# Fitting a minibinder to thioredoxin

The surface this binder covers is an exposed strand of an Actinomycetes thioredoxin, together with the loops and helices around it. The binder is a 74-residue minibinder. All structures and binding effects described here come from computation rather than experiment.

Target sequence: MTTSDIVTCPDCGQKNRVPADASGTPRCGKCQTDLPWITTATDDDFDAIATHASLPVLVDLWAPWCGPCRVVEPGVARAAQERAGKLKVVKVNVDEAPQISQRFQARSIPMLVMLRNGNMVSQQVGATPPDQLMAFVDKAL

Starting binder: MSEALNRLYDILREVYDPDNISIVYEVESKTAVVYLGLGEDADVIELTPEELEKVEKFSEEEVEELKEIVKELQ

Predicted starting complex, target first:
Amino acid sequence: MTTSDIVTCPDCGQKNRVPADASGTPRCGKCQTDLPWITTATDDDFDAIATHASLPVLVDLWAPWCGPCRVVEPGVARAAQERAGKLKVVKVNVDEAPQISQRFQARSIPMLVMLRNGNMVSQQVGATPPDQLMAFVDKAL
Amino acid sequence: MSEALNRLYDILREVYDPDNISIVYEVESKTAVVYLGLGEDADVIELTPEELEKVEKFSEEEVEELKEIVKELQ
């Protein structure tokens, strides 16, 4: 059983259901534009959603108690939008994902990880404004 | 290398506004870049793998020296 997200097409407004572990790149069923892809994962489904994803994955490790995590959110949204078709964003609440947190040694958050073919290629900790976040993502695409 | 990254971040946020700190680590090259400040005015410090490994093992005196250097960048 897989979770799904509802994505409103930025070009035509059509609502699209995108399974969290879908293969390939999600596209609008009406106008075929690439859709921004942000989903969530926990310890139980991280491999299916992130590790085995065919696209490069930006993992956003965050928590509700993390003040600087708010600095990261606009850039994460921008990356999903502007790199639609080329990037999958997977958000992980570390309070609900101790194994993922241990895997990436996420002692300090916010933490960003780029995965390619399930392997970490870069890691970033700290407050990341949108332009810096885009550069971080683009180096790993 | 995540341990070095975490320790470096912990040291820096004791003396620099954490909303203006980030550290980027590249796995293949094993290098890191520290950004202190935002945008084009940020102080950018590149660290070799050897320098990162040293951070993991910093003495109290080395930590305090780093903190004093960082305070002067504000």
């Amino acid at each position: 059983m897989t979770t799904s997200d509802i994505v409103t097409c930025p070009d035509c407004g059509q609502k699209n259901r995108v399974p969290a572990d879908a293969s390939g790149t999600p596209r609008c069923g009406k106008c075929q534009t690439d859709l921004p892809w942000i989903t969530t994962a926990t310890d139980d489904d991280f491999d299916a959603i992130a590790t085995h994803a065919s696209l490069p994955v930006l993992v956003d490790l965050w928590a509700p108690w993390c003040g600087p995590c708010r600095v990261v959110e606009p850039g994460v949204a921008r990356a999903a939008q502007e790199r639609a078709g080329k990037l999958k964003v997977v958000k992980v609440n570390v309070d609900e994902a101790p194994q993922i947190s241990q895997r990436f040694q996420a002692r300090s958050i916010p933490m960003l990880v780029m995965l390619r073919n399930g392997n970490m290629v870069s890691q970033q900790v700290g407050a990341t404004p949108p332009d810096q976040l885009m550069a971080f993502v683009d180096k790993a695409l | 290398m995540s341990e070095a990254l975490n320790r470096l971040y912990d040291i820096l946020r004791e003396v620099y506004d954490p909303d203006n700190i980030s550290i980027v680590y590249e796995v293949e090259s094993k290098t890191a870049v520290v950004y202190l400040g935002l945008g084009e005015d940020a102080d950018v410090i590149e660290l070799t793998p050897e320098e990162l490994e040293k951070v993991e093992k910093f003495s109290e005196e080395e930590v305090e020296e780093l903190k004093e250097i960082v305070k002067e960048l504000q």

Each mutant is made from the working design, the best so far, and compared with it. Changes always refer to the binder.

## L5R/E28F

Leu5, in the binder's first helix, rests against the target's Gln123 and Val125, while loop residue Glu28 only grazes target Val121. What happens with arginine and phenylalanine in their places?

Prediction: Computed binding goes down sharply, and no reliable bound arrangement emerges. A charged arginine may suit the nonpolar Val125 poorly, but the two changes cannot be judged separately.

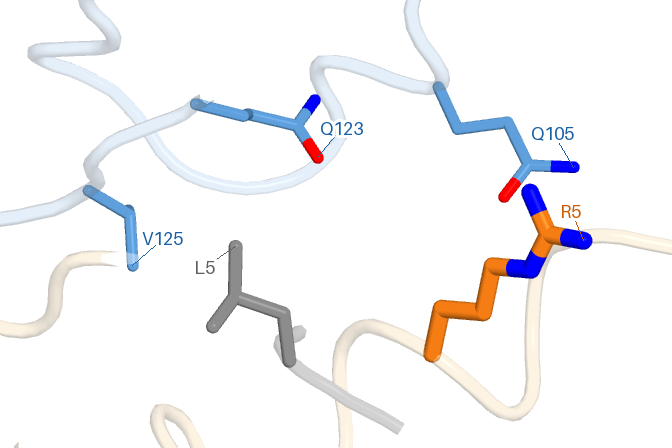
L5R, overlaid on the earlier design's pose near target Gln123 and Val125, with the old side chain gray, the new one orange and target residues blue. The close-ups each come from a single predicted structure, whose polar contacts are dashed; only those that persist from model to model count as bonds in the text.

## E26Y

Glu26, on the binder's first strand, lies at the fringe of target Val121, Ser122 and Lys139. How does tyrosine compare?

Prediction: The mutant is predicted to bind more tightly. Tyr26 settles against Ser122 and Lys139, and its broad ring probably covers the lysine's hydrocarbon stretch better than glutamate does. E26Y enters the working design.

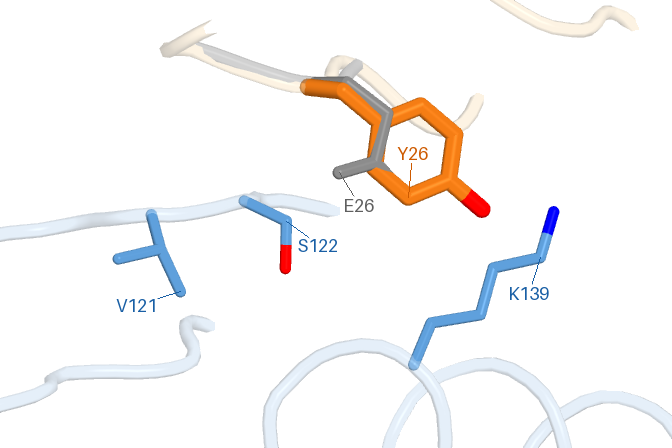
E26Y with target Val121, Ser122 and Lys139.

## V27R

Just past that strand, binder Val27 nestles against target Met120 and Val121 and makes a backbone hydrogen bond with Val121. What does arginine do here?

Prediction: Computed binding goes down. Arg27 keeps the Val121 contacts and hydrogen-bonds to Met120's backbone, but no longer packs against Met120. The new bond apparently does not make up for a compact nonpolar fit, so valine stays.

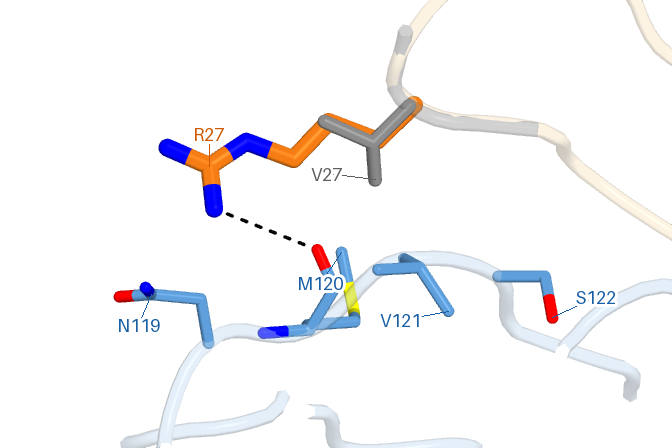
V27R with target Met120, Val121 and Ser122.

## N6R

Asn6, in the binder's first helix, hydrogen-bonds to the backbone of target Gln105 and leans on Arg107. How does arginine fare?

Prediction: This mutant is expected to be a far weaker binder, with no dependable placement on the target. A long cation beside Arg107 could bring both repulsion and crowding where the short, neutral amide fits.

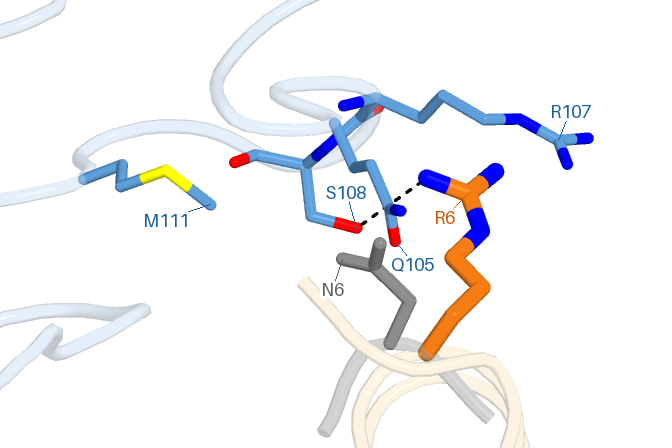
N6R with target Gln105, Arg107 and Ser108.

## Y26H

The binder's Tyr26 lies against target Ser122 and Lys139. What follows from swapping its ring for histidine's?

Prediction: The design is predicted to bind more weakly. His26 merely brushes Val121, Ser122 and Lys139, much as glutamate did. The smaller, more polar ring seems to cover too little of this patch, and tyrosine remains.

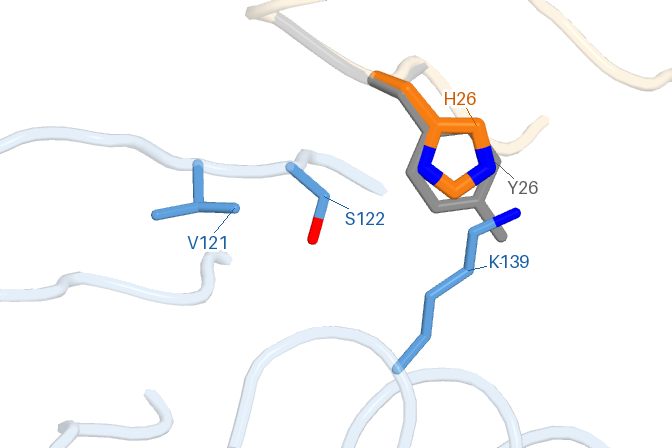
Y26H with target Val121, Ser122 and Lys139.

## Y9G

From the first helix, binder Tyr9 covers target Ser108, Val125 and Gly126. What if glycine replaces it?

Prediction: Computed binding stays about level. Gly9 makes no lasting contact, binder Ser2 leaves target Gln105 and Gln123, and binder Leu5 leaves Val125. The contacts do not explain why these losses cost so little. With no gain, the working design keeps Tyr9.

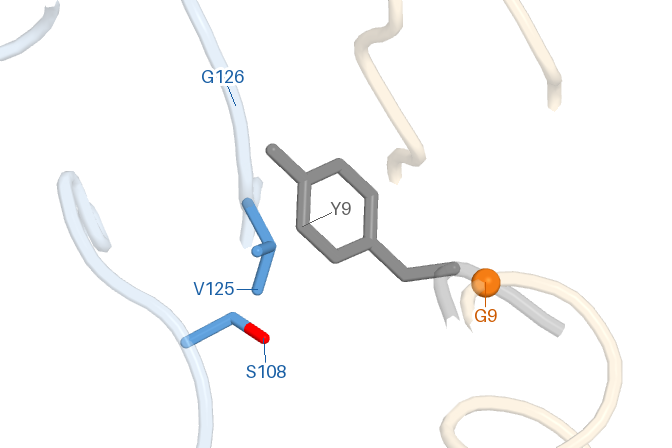
Y9G with target Ser108, Val125 and Gly126.

## I23E/Y35F

Ile23, in the middle of the binder's first strand, meets target Val125 through both backbone hydrogen bonding and side-chain packing. Tyr35, on the second strand, touches target Gln132. How do glutamate and phenylalanine perform there?

Prediction: Computed binding goes down steeply, and the model finds no convincing complex. A charge at a nonpolar position in the paired strand is a plausible cause, though Y35F may contribute.

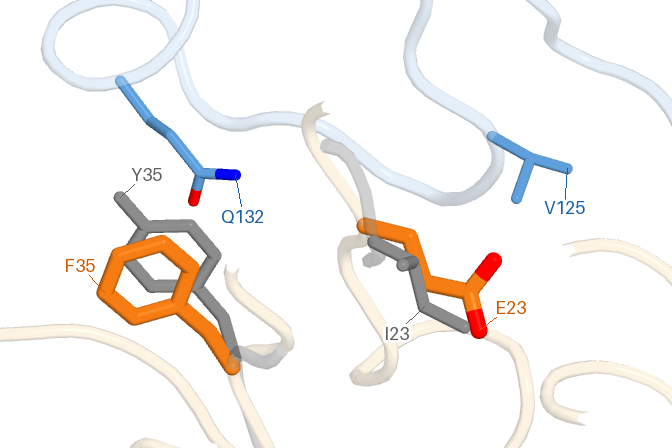
I23E/Y35F, overlaid on the earlier design's pose, with target Val125 and Gln132.

## D19E

Binder loop residue Asp19 skims target Pro68 and Ala127. What does glutamate's extra carbon do?

Prediction: The mutant is expected to bind about as well as before. Glu19 now reaches Pro68 and packs against it, but this contact at the rim seems to add little. The change is not kept.

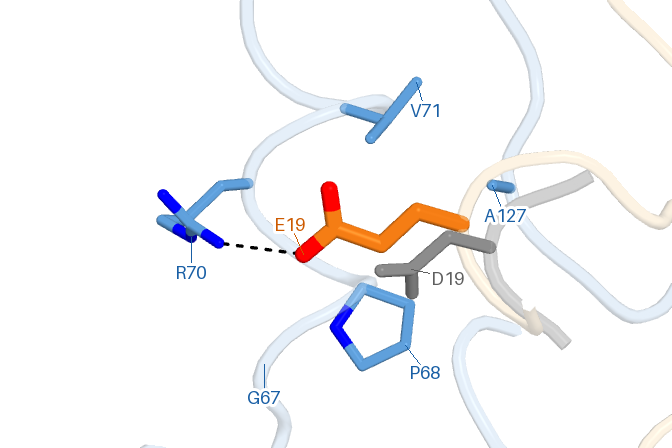
D19E with target Pro68, Val71 and Ala127.

## I21L

Ile21 begins the binder's first strand, and its backbone hydrogen-bonds with that of target Ala127. Does it matter if the side chain becomes leucine?

Prediction: Computed binding goes up. Leu21 keeps the same backbone bond and adds no target contact, so the interface offers no direct explanation. Leucine may fit better within the binder itself. I21L joins E26Y in the working design.

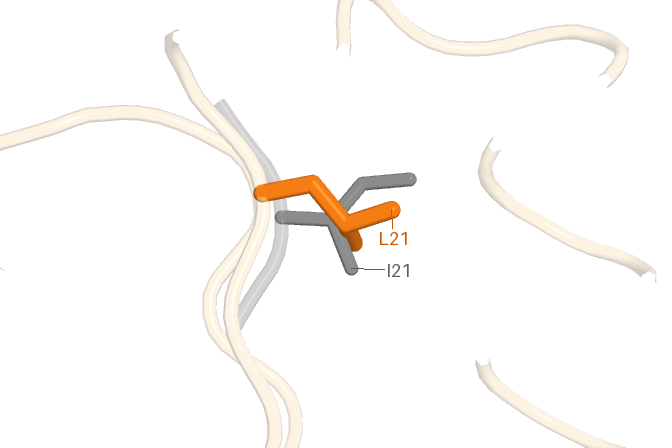
I21L, with no target residue near enough to be drawn.

## I23N

In the working design, binder Ile23 pairs its backbone with target Val125. How does asparagine, similar in size but polar, behave here?

Prediction: The mutant is predicted to bind far more weakly. The modelled binder adopts a different pose, with Asn23 touching target Gln14 and Gly29 and hydrogen-bonding to the backbones of Lys15 and Gly29. Taken with I23E/Y35F, this suggests that the original strand pairing needs a nonpolar residue at 23.

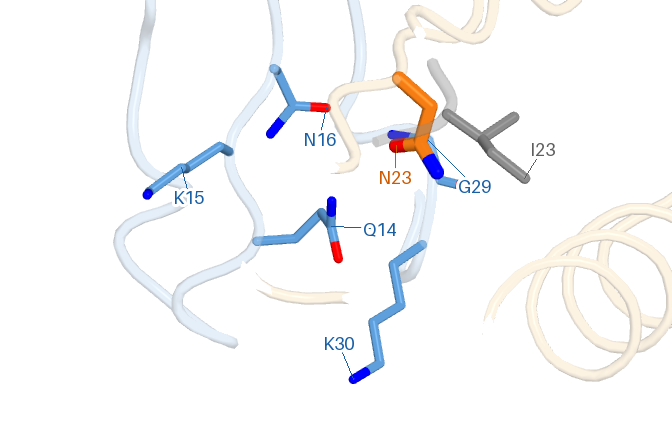
I23N, with the old binder overlaid on the new pose, near target Gln14, Lys15 and Gly29.

## Y9N/V24L

Binder Tyr9 lies over target Ser108, Val125 and Gly126, and Val24 on the first strand meets target Gln124 and Phe136. What comes of asparagine at 9 and leucine at 24?

Prediction: A weaker binder is expected. Asn9 hydrogen-bonds to Ser108, and Leu24 keeps valine's partners. Binder Ser2 and Glu3 lose contacts, while Met1, Ser22 and Tyr25 gain some. Since glycine is tolerated at 9, suspicion falls on leucine, which favors strands less than valine does, but neither change is tested alone.

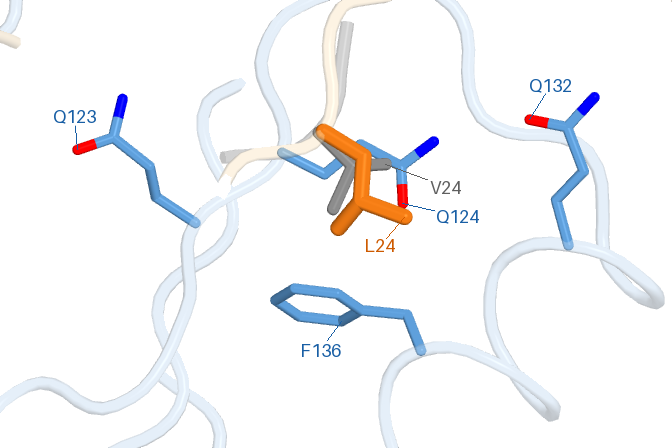
V24L with target Gln124, Gln132 and Phe136.

## P18W/S22M

Binder loop residue Pro18 makes glancing contact with target Pro68 and Ala127. On the strand, Ser22 sits against target Gly126 and hydrogen-bonds to Gln132. What is the effect of tryptophan and methionine?

Prediction: Computed binding goes down. Trp18 packs against Pro68 and Ala127, and Met22 against Gln124, Thr128 and Gln132, but the serine's hydrogen bond is gone. That loss, or the loss of proline's rigidity, may outweigh the added contact.

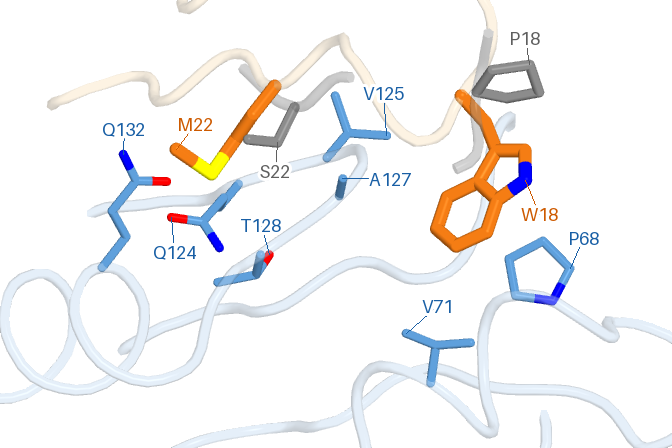
P18W/S22M with target Pro68, Gln124, Ala127, Thr128 and Gln132.

## D10A/Y26W

Asp10, in the binder's first helix, forms a salt bridge with target Arg107 and a hydrogen bond with Ser108. Tyr26 rests on target Ser122 and Lys139. How do alanine and tryptophan shift the balance?

Prediction: Computed binding is essentially unchanged. Ala10 has no persistent contact and binder Glu3 loses its bond to target Gln105, while Trp26 keeps tyrosine's partners and also reaches Phe136. A gain may offset a loss, or both changes may be neutral. Neither is carried forward.

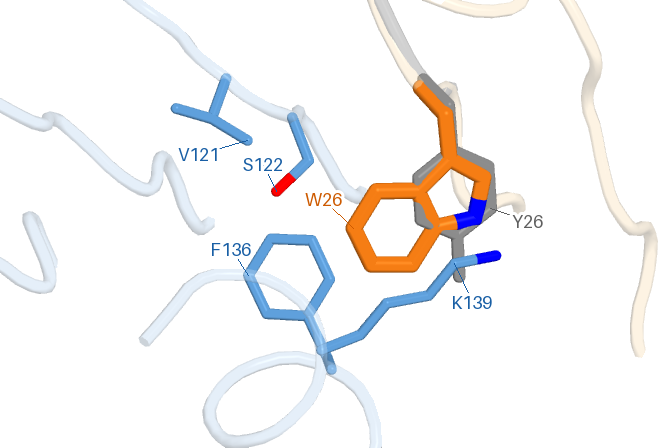
Y26W with target Ser122, Phe136 and Lys139.

## E3K/L21Y

Glu3, in the binder's first helix, now has a salt bridge with target Arg107 and a backbone hydrogen bond to Gln105. Leu21 pairs its backbone with target Ala127. What do lysine and tyrosine bring?

Prediction: The pair is predicted to bind more weakly. Lys3 comes away from the target, and Tyr21 keeps the backbone bond. Binder Ser2 and Leu5 lose contacts, though Leu38 gains one with Ala127. Reversing the charge beside Arg107 could be responsible, as could tyrosine's bulk within the binder.

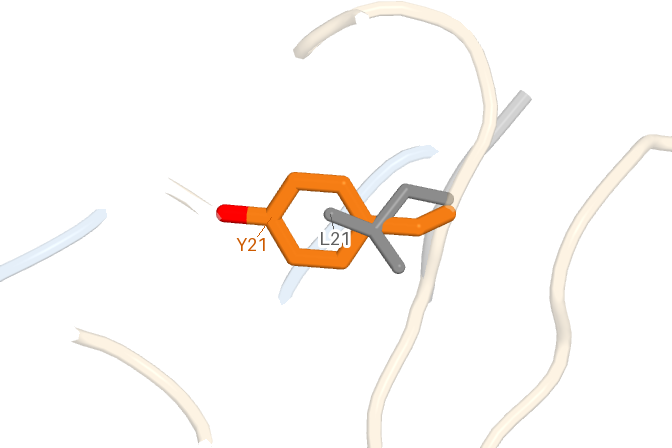
L21Y, with no target residue close enough to be shown.

## N20K/L52I

Binder loop residue Asn20 only just reaches target Ala127, and Leu52, in the second helix, has no regular contact with the target. What results from lysine and isoleucine?

Prediction: The mutant is expected to be a stronger binder. Lys20 still only grazes Ala127, and Ile52 stays off the interface. Binder Met1 gains backbone hydrogen bonds with target Phe104, Gln105 and Gln123, as Ser2 and Glu3 give up bonds in that area. The benefit may be indirect and cannot be assigned to either change. Both enter the working design.

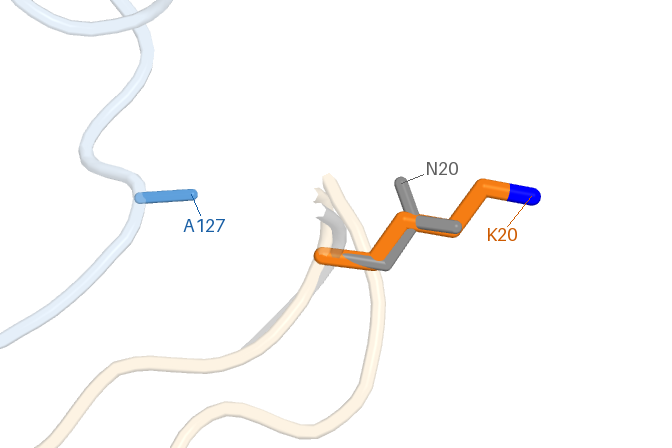
N20K with target Ala127.

## S2T

Near the binder's N-terminus, Ser2 now touches target Gln105 only lightly. What does threonine's added methyl group do?

Prediction: Computed binding holds roughly steady. Thr2 is just as loosely engaged, while binder Met1 gains packing against target Met111 and loses its backbone bond with Gln105. Serine is retained.

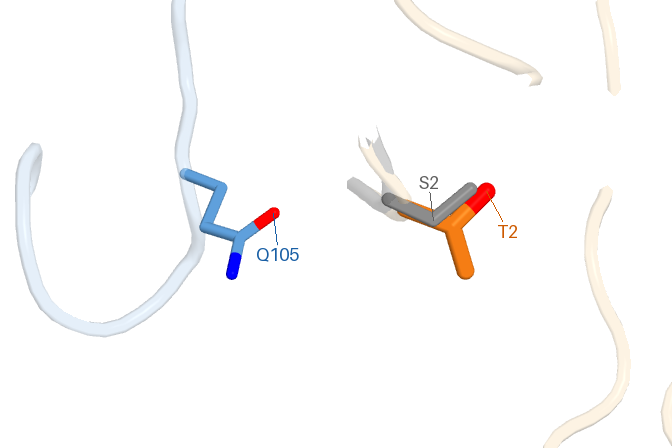
S2T with target Gln105.

## What this target wants from a binder

The best design carries N20K/I21L/E26Y/L52I. It is predicted to bind far more tightly than the starting binder, and its interface is modelled with confidence.

Final binder: MSEALNRLYDILREVYDPDKLSIVYYVESKTAVVYLGLGEDADVIELTPEEIEKVEKFSEEEVEELKEIVKELQ

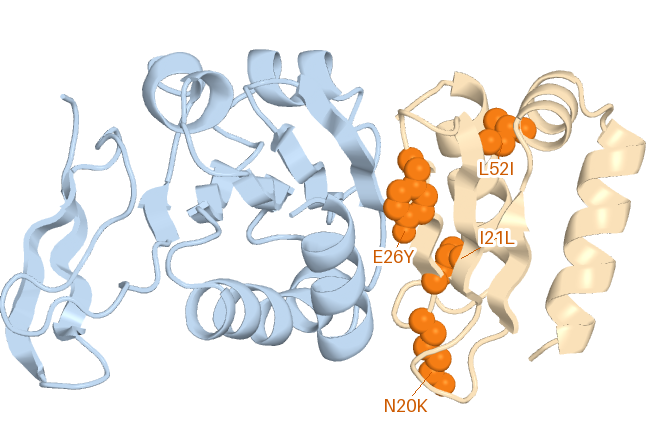
The whole final complex, with the target pale blue, the binder pale orange and side chains that differ from the start as orange spheres.

The predictions favor a binder that extends the target's sheet. Binder residues 21, 23, 25 and 27 make backbone hydrogen bonds with target Ala127, Val125, Gln123 and Val121, respectively. Along this stretch, the preferred side chains are leucine at 21, nonpolar isoleucine at 23, a large aromatic at 26 against target Ser122 and Lys139, and compact valine at 27. Ser22, bonded to target Gln132, and Val24, against target Phe136, are worth keeping, although their replacements are tested only in pairs.

The first helix supplies the other side of the interface. The predictions favor short, neutral Asn6 beside target Arg107 and, less certainly, nonpolar Leu5 and acidic Glu3. Binder Tyr9 and Asp10 also touch the target, yet each can be lost in at least one mutant with little predicted cost.

The changes to avoid, by these predictions, are a polar residue at 23, arginine at 6 or 27, and histidine at 26. Extra contact at the rim does not by itself raise computed binding, while conservative changes with little direct contact sometimes do.